Interviewer: A tryptophan stands out at this helical site on a Clostridium sigma-70 family RNA polymerase sigma factor.

The target sequence is: MKINEGNYIKELKRGKEDALNYVVDIYLPLVKGITYKILNQFGDNGLVEECINDIFVSIWKNAKKFDGDKNSFKSWIAKISKYKAIDYYRKRIKQVELSKSDVDLGNKYYIEDRIESLESKEELIKLINTLEKIDKDIFLMKFFQGMTSKKIGEIKGLSETAINNRIYRCRKKLKDKIECIKLEEALR

The starting minibinder is: MLTFQEFFNGEHAVAYPAKQPTFDYLKEKRGYSDEEMIFARLRHRISNWLKVAKLYKVYVAAQ

This is the structural model for those sequences.
């Protein structure tokens, strides 16, 4: 039986795993948006992913209790998502408070900046990995290791001008890609 | 340009291919129930979707 827009709620209530997969594919952007908005301040992508997992488990377990139409199904998912994310938020705040009373506060100051930096850094690293090896090395030396173009040129056997030209092209290419990614995230 | 669904289902999107040997292990050696297997596959699908969504953003940015 093929799961489609007309039957996925019915089939989910019947306990069909293919319907659960369909629900994930349709609603994961909504669920991610809600959970990220509430939990991103903690700098922990694993926390967000675990919360998302629990939300879809709750949807699966409580699907038979949903008594509404397709229009209200989205609202029902949003409600489950908010309640679960708030529960995760409350549990994490309690953990942070216990950590403060125990010893080390250093990691706290990096959480929000670390999430934004880490996701951007991971995306940038994946983008950089599409570059040819020489351009990848130059970019990492310049921006992650802080080397001057002159020193990079000495290491790579290229002129400072050649290094700067390669960096300029890579920065423009990656800047355009980063701007598209940020715009797409804002529209979700 | 591919849509997200076309990208997710296409050759560009395989961040985590099917892990049938891992799922066989969970069922056969760890004794996962049918429901626990559903949740294991769900966890894998969510993880894969999140990674592919990041790759799709890079794909869109590169167009």

How do they meet?

Designer: The structures and binding effects here are all predictions, not experimental findings. The binder's second helix lays I38 and F39 against that tryptophan, the target's W60. Further along, binder L42, I46, W49 and L50 cover a largely nonpolar strip, while R41, R43 and R45 form salt bridges with target E17, E50 and D25.

Interviewer: What do the binder substitutions K57->R and A61->S do?

Designer: The design ranks about the same, so neither is kept. K57 sits near a like charge, target K32. In a shifted pose, R57 grazes target E116, and position 61, previously free, brushes K121 and I125. Such light contacts probably add little.

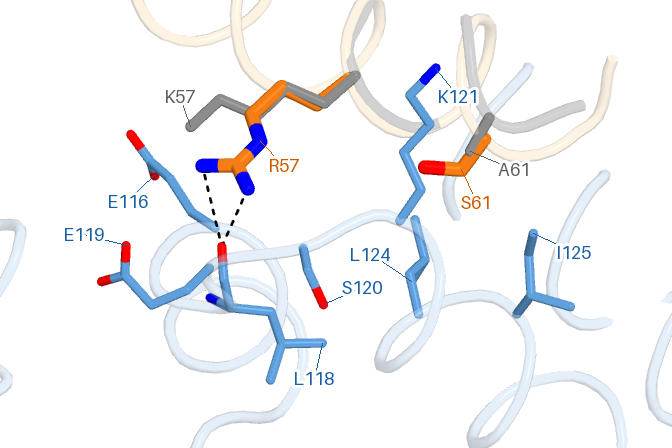
K57->R and A61->S near target E116, K121 and I125, with old side chains gray, new ones orange and target residues blue. Each close-up shows one of several predicted models, with close polar atoms joined by dashes; the text counts only contacts that most of the models share.

Interviewer: And K51->E?

Designer: The calculation has no real preference, and the start stays. The pose moves, but neither lysine nor glutamate at this second-helix position holds a target contact.

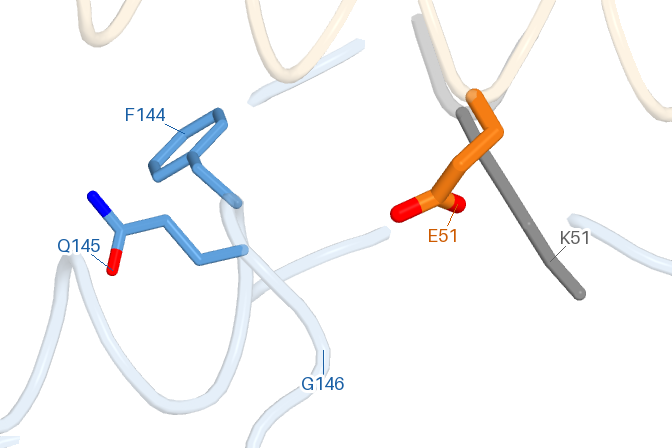
K51->E, with target F144, Q145 and G146.

Interviewer: What about R41->S with A61->S?

Designer: That ranks far worse. The pose shifts, and R41's salt bridge with target E17 becomes a hydrogen bond, while position 61 stays free. Losing the charge pair is a plausible cause, though this design cannot separate the substitutions.

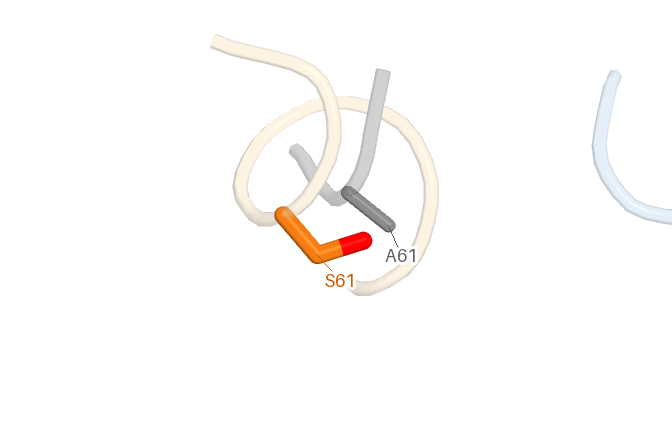
A61->S, with no target residue near enough to draw.

Interviewer: Suppose the substitution is A61->K?

Designer: Predicted affinity is essentially unchanged. Unlike alanine, the long lysine reaches target I125, and a shift brings binder V58 against L124 and I125. Extra contact doesn't guarantee a gain, and the start remains the best design so far.

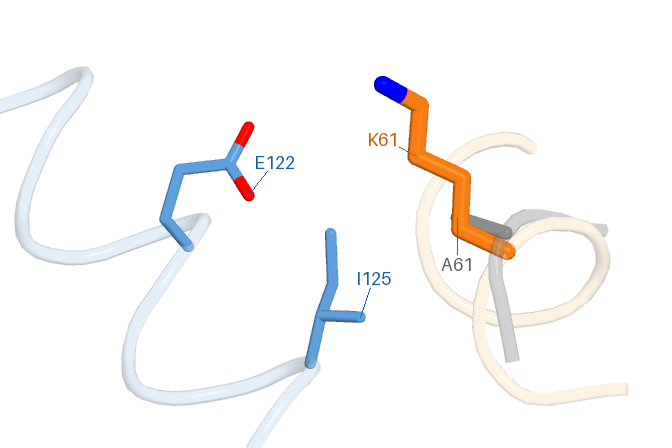
A61->K beside target E122 and I125.

Interviewer: How do I46->P and S47->I fare?

Designer: They are strongly disfavored by the calculation. Originally I46 nestles against target I52, N53 and F56, and S47 hydrogen-bonds to E49. The variant cannot be placed reliably. Proline may disrupt the helix, and isoleucine lacks serine's hydroxyl, so either could contribute.

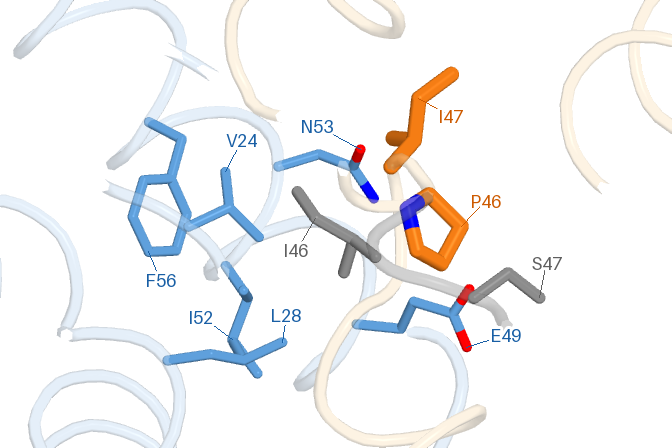
I46->P and S47->I laid onto the earlier pose, near target E49, I52, N53 and F56.

Interviewer: What does R41->S do alone?

Designer: It ranks worse, though less severely than with A61->S. The binder adopts a different pose, again with a hydrogen bond replacing the salt bridge to target E17. A short, neutral serine seems a poor replacement for arginine's reach and charge.

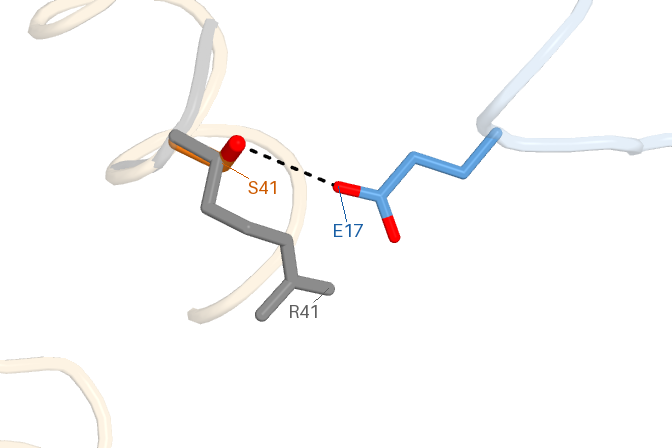
R41->S beside target E17.

Interviewer: And L42->M, R43->I and K57->Q together?

Designer: They are expected to reduce affinity greatly. L42 originally lies against target L20, F56 and V57, R43 pairs with E50 and touches N53, and K57 sits near K32. No dependable arrangement emerges for the variant, so the loss cannot be traced to one substitution.

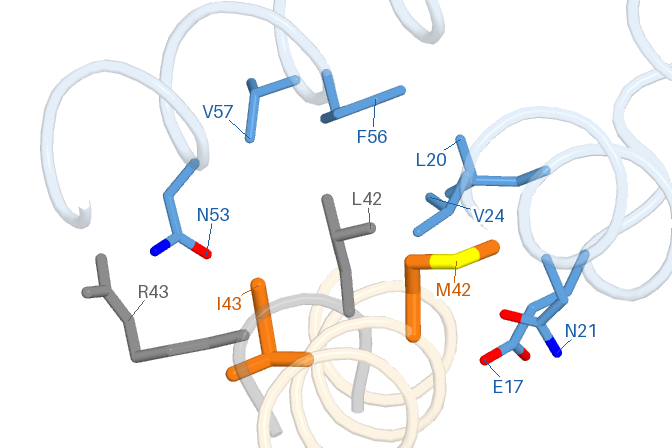
L42->M and R43->I laid onto the earlier pose, near target L20, N53, F56 and V57.

Interviewer: What happens with I46->V?

Designer: It ranks level with the start and isn't adopted. Valine, one carbon shorter, retains target I52 and N53 but loses F56. A branched, nonpolar side chain apparently suffices.

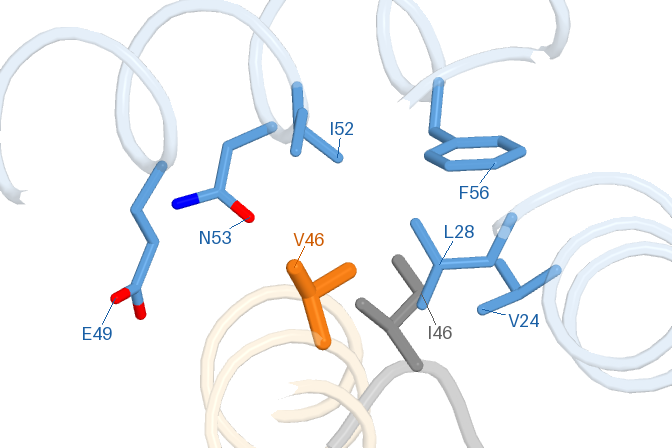
I46->V among target I52, N53 and F56.

Interviewer: And I46->Q?

Designer: This design ranks far lower. Where isoleucine fits against target I52 and F56, glutamine leaves the binder's placement uncertain. Since valine is tolerated, the likely problem is burying a polar amide in nonpolar surroundings.

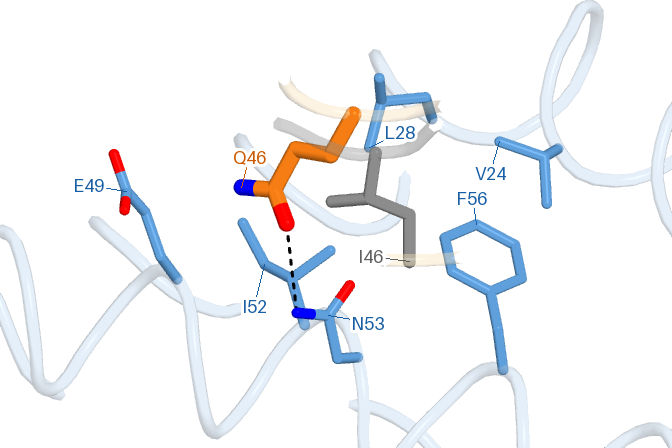
I46->Q, with target V24, L28, I52 and F56.

Interviewer: What comes of E11->Y with K51->E?

Designer: The pair ranks better and becomes the best design so far. Neither position, 11 in the first helix or 51 in the second, holds a target contact before or after. The pose shifts, and binder S47 loses its hydrogen bond to target E49. K51->E alone is neutral, which points to the tyrosine or the combination, but the contacts don't explain the gain.

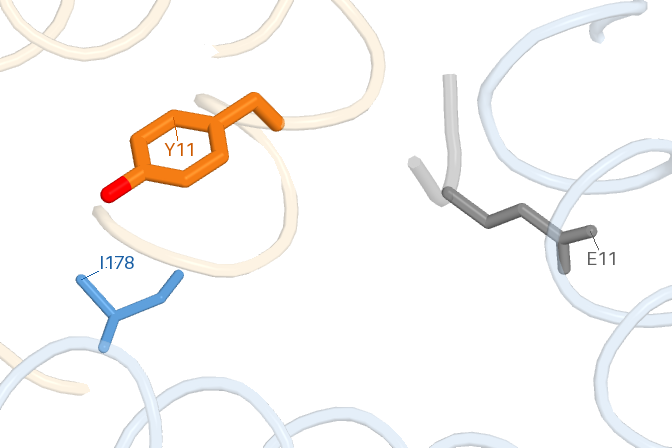
E11->Y, with target I178.

Interviewer: From there, what about L42->M and L50->Q?

Designer: The calculation disfavors them. M42 keeps target L20 and F56, trading V57 for V24 and N53. L50 rests against target K32 and E49, whereas Q50 only skims K32. The shifted pose also brings binder F4 and F8 onto target D25, and Q5 onto Y22. Weaker packing at 50 may outweigh those additions, though methionine could share the blame.

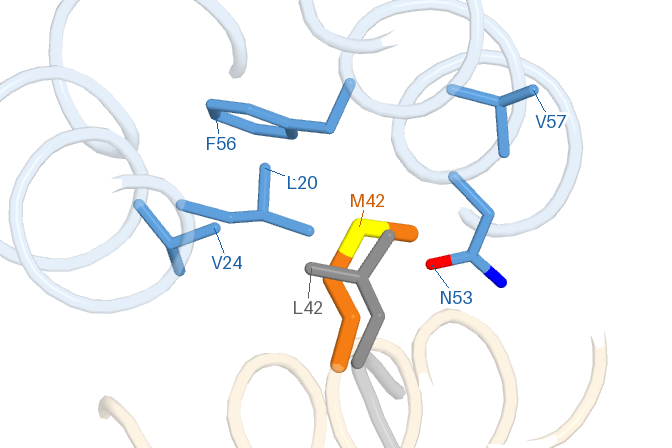
L42->M among target L20, V24, N53 and F56.

Interviewer: Does L2->F matter?

Designer: The ranking hardly moves, so leucine stays. This loop position keeps target Q145 and exchanges F144 for M141, while a shift lets binder E35 hydrogen-bond to target W60. Either nonpolar side chain seems acceptable.

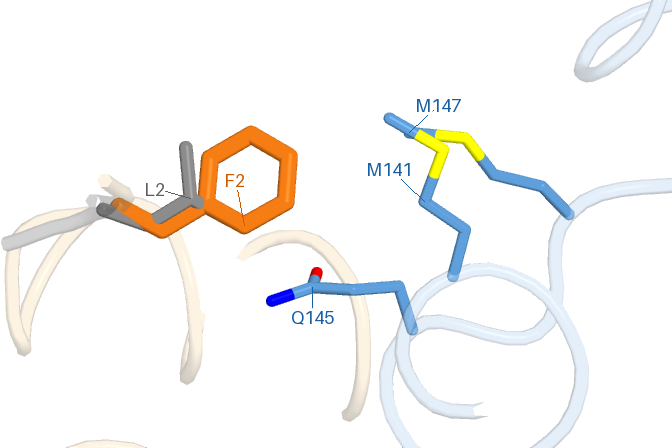
L2->F near target M141, Q145 and M147.

Interviewer: How about H44->F, W49->F and A53->E?

Designer: They are expected to enhance affinity, and all carry forward. A53 merely brushes target K32, whereas E53 forms a salt bridge with it. F49 keeps tryptophan's contacts with target L28 and P29 and adds D25, while position 44 stays off the interface. As the pose adjusts, binder L50 gains target L28, and binder Y59 gains L140. The charge pair is an attractive explanation, but the substitutions arrive together.

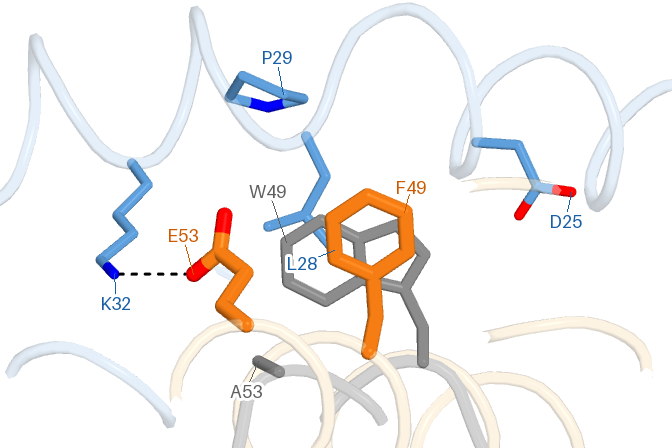
W49->F and A53->E, with target D25, L28, P29 and K32.

Interviewer: What follows from E53->R?

Designer: It ranks lower, so glutamate stays. The salt bridge to target K32 disappears, arginine only grazes P29, and binder V58 leaves target I125 as the pose shifts. This suggests that the target's lysine suits a negative partner better than another positive charge.

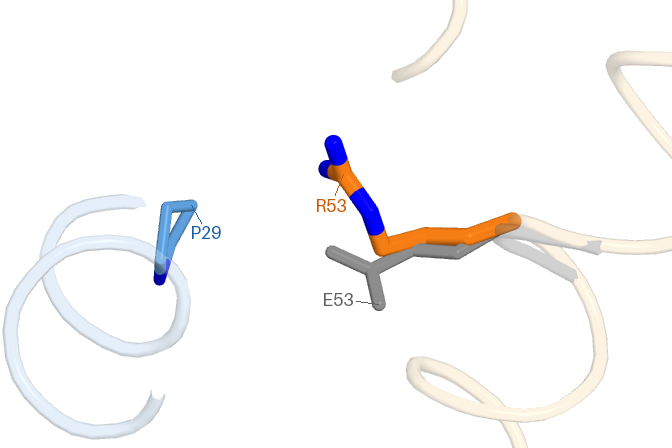
E53->R beside target P29.

Interviewer: And I38->Y, F49->W and L50->R?

Designer: That design ranks far worse. Beforehand, I38 touches target E17 and W60, F49 covers D25, L28 and P29, and L50 meets L28, K32 and E49. Afterward there is no trustworthy pose to inspect. Tryptophan at 49 is accommodated in earlier designs, so I suspect tyrosine crowding W60 or arginine repelling K32, though neither is isolated.

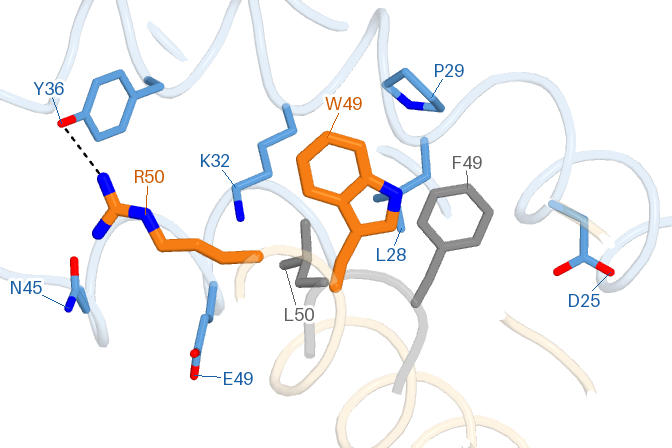
F49->W and L50->R near target L28, P29, K32 and E49.

Interviewer: What does F7->Y do?

Designer: It is favored by the calculation and gives the best design so far. On the first helix, F7 lightly touches target I125 and F144, while Y7 just reaches L140. The pose shifts, and binder V58 loses target I125. A hydroxyl might suit a partly exposed position, but these faint contacts don't account for the improvement.

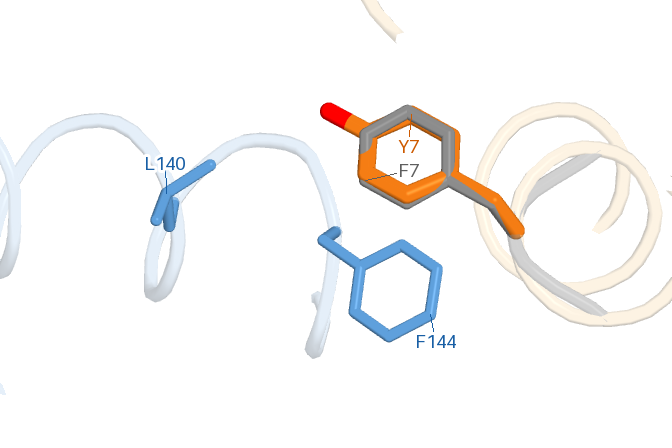
F7->Y near target L140 and F144.

Interviewer: And F49->M with K57->E?

Designer: They leave the ranking much as it is and aren't kept. M49 retains target D25 and L28, swapping P29 for V24, and position 57 has no lasting contact either way. In the shifted pose, binder R43 gains a salt bridge with target E50, while I46 loses L28. Flexible methionine seems able to stand in for the ring.

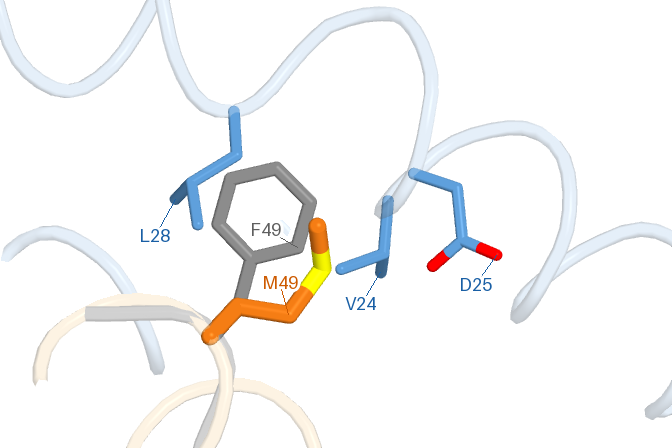
F49->M beside target V24, D25 and L28.

Interviewer: Which design is best overall?

Designer: The one carrying F7->Y, E11->Y, H44->F, W49->F, K51->E and A53->E. It ranks far better than the start, and its interface is predicted with confidence.

Its sequence is: MLTFQEYFNGYHAVAYPAKQPTFDYLKEKRGYSDEEMIFARLRFRISNFLEVEKLYKVYVAAQ

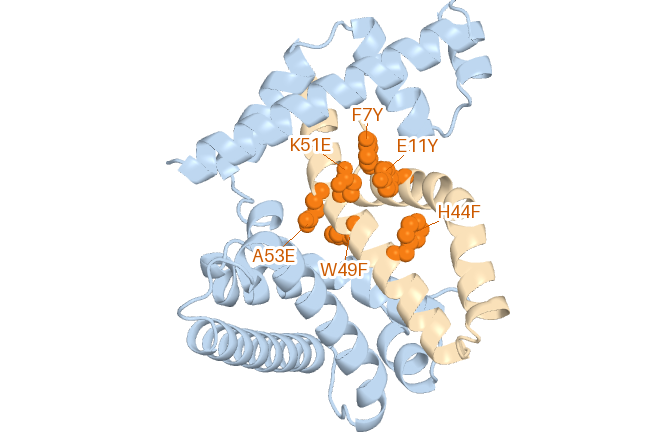
The whole final complex, with the target pale blue, the binder pale orange and side chains that differ from the start as orange spheres.

Interviewer: So what does this target want from a binder?

Designer: The predictions favor a helix with a nonpolar face: I38 and F39 against target W60, L42 against L20 and F56, I46 against I52 and F56, and F49 and L50 around L28. Valine is tolerated at 46, and apparently methionine at 49. Complementary charges border that face, with binder R41, R45 and E53 pairing with target E17, D25 and K32. Designs with tyrosines at binder 7 and 11 are also favored, for unclear reasons.

The predictions argue against serine at 41, glutamine at 46 and arginine at 53. Proline within the helix and polar or positive replacements for L50 also look best avoided, although that evidence comes only from combined substitutions.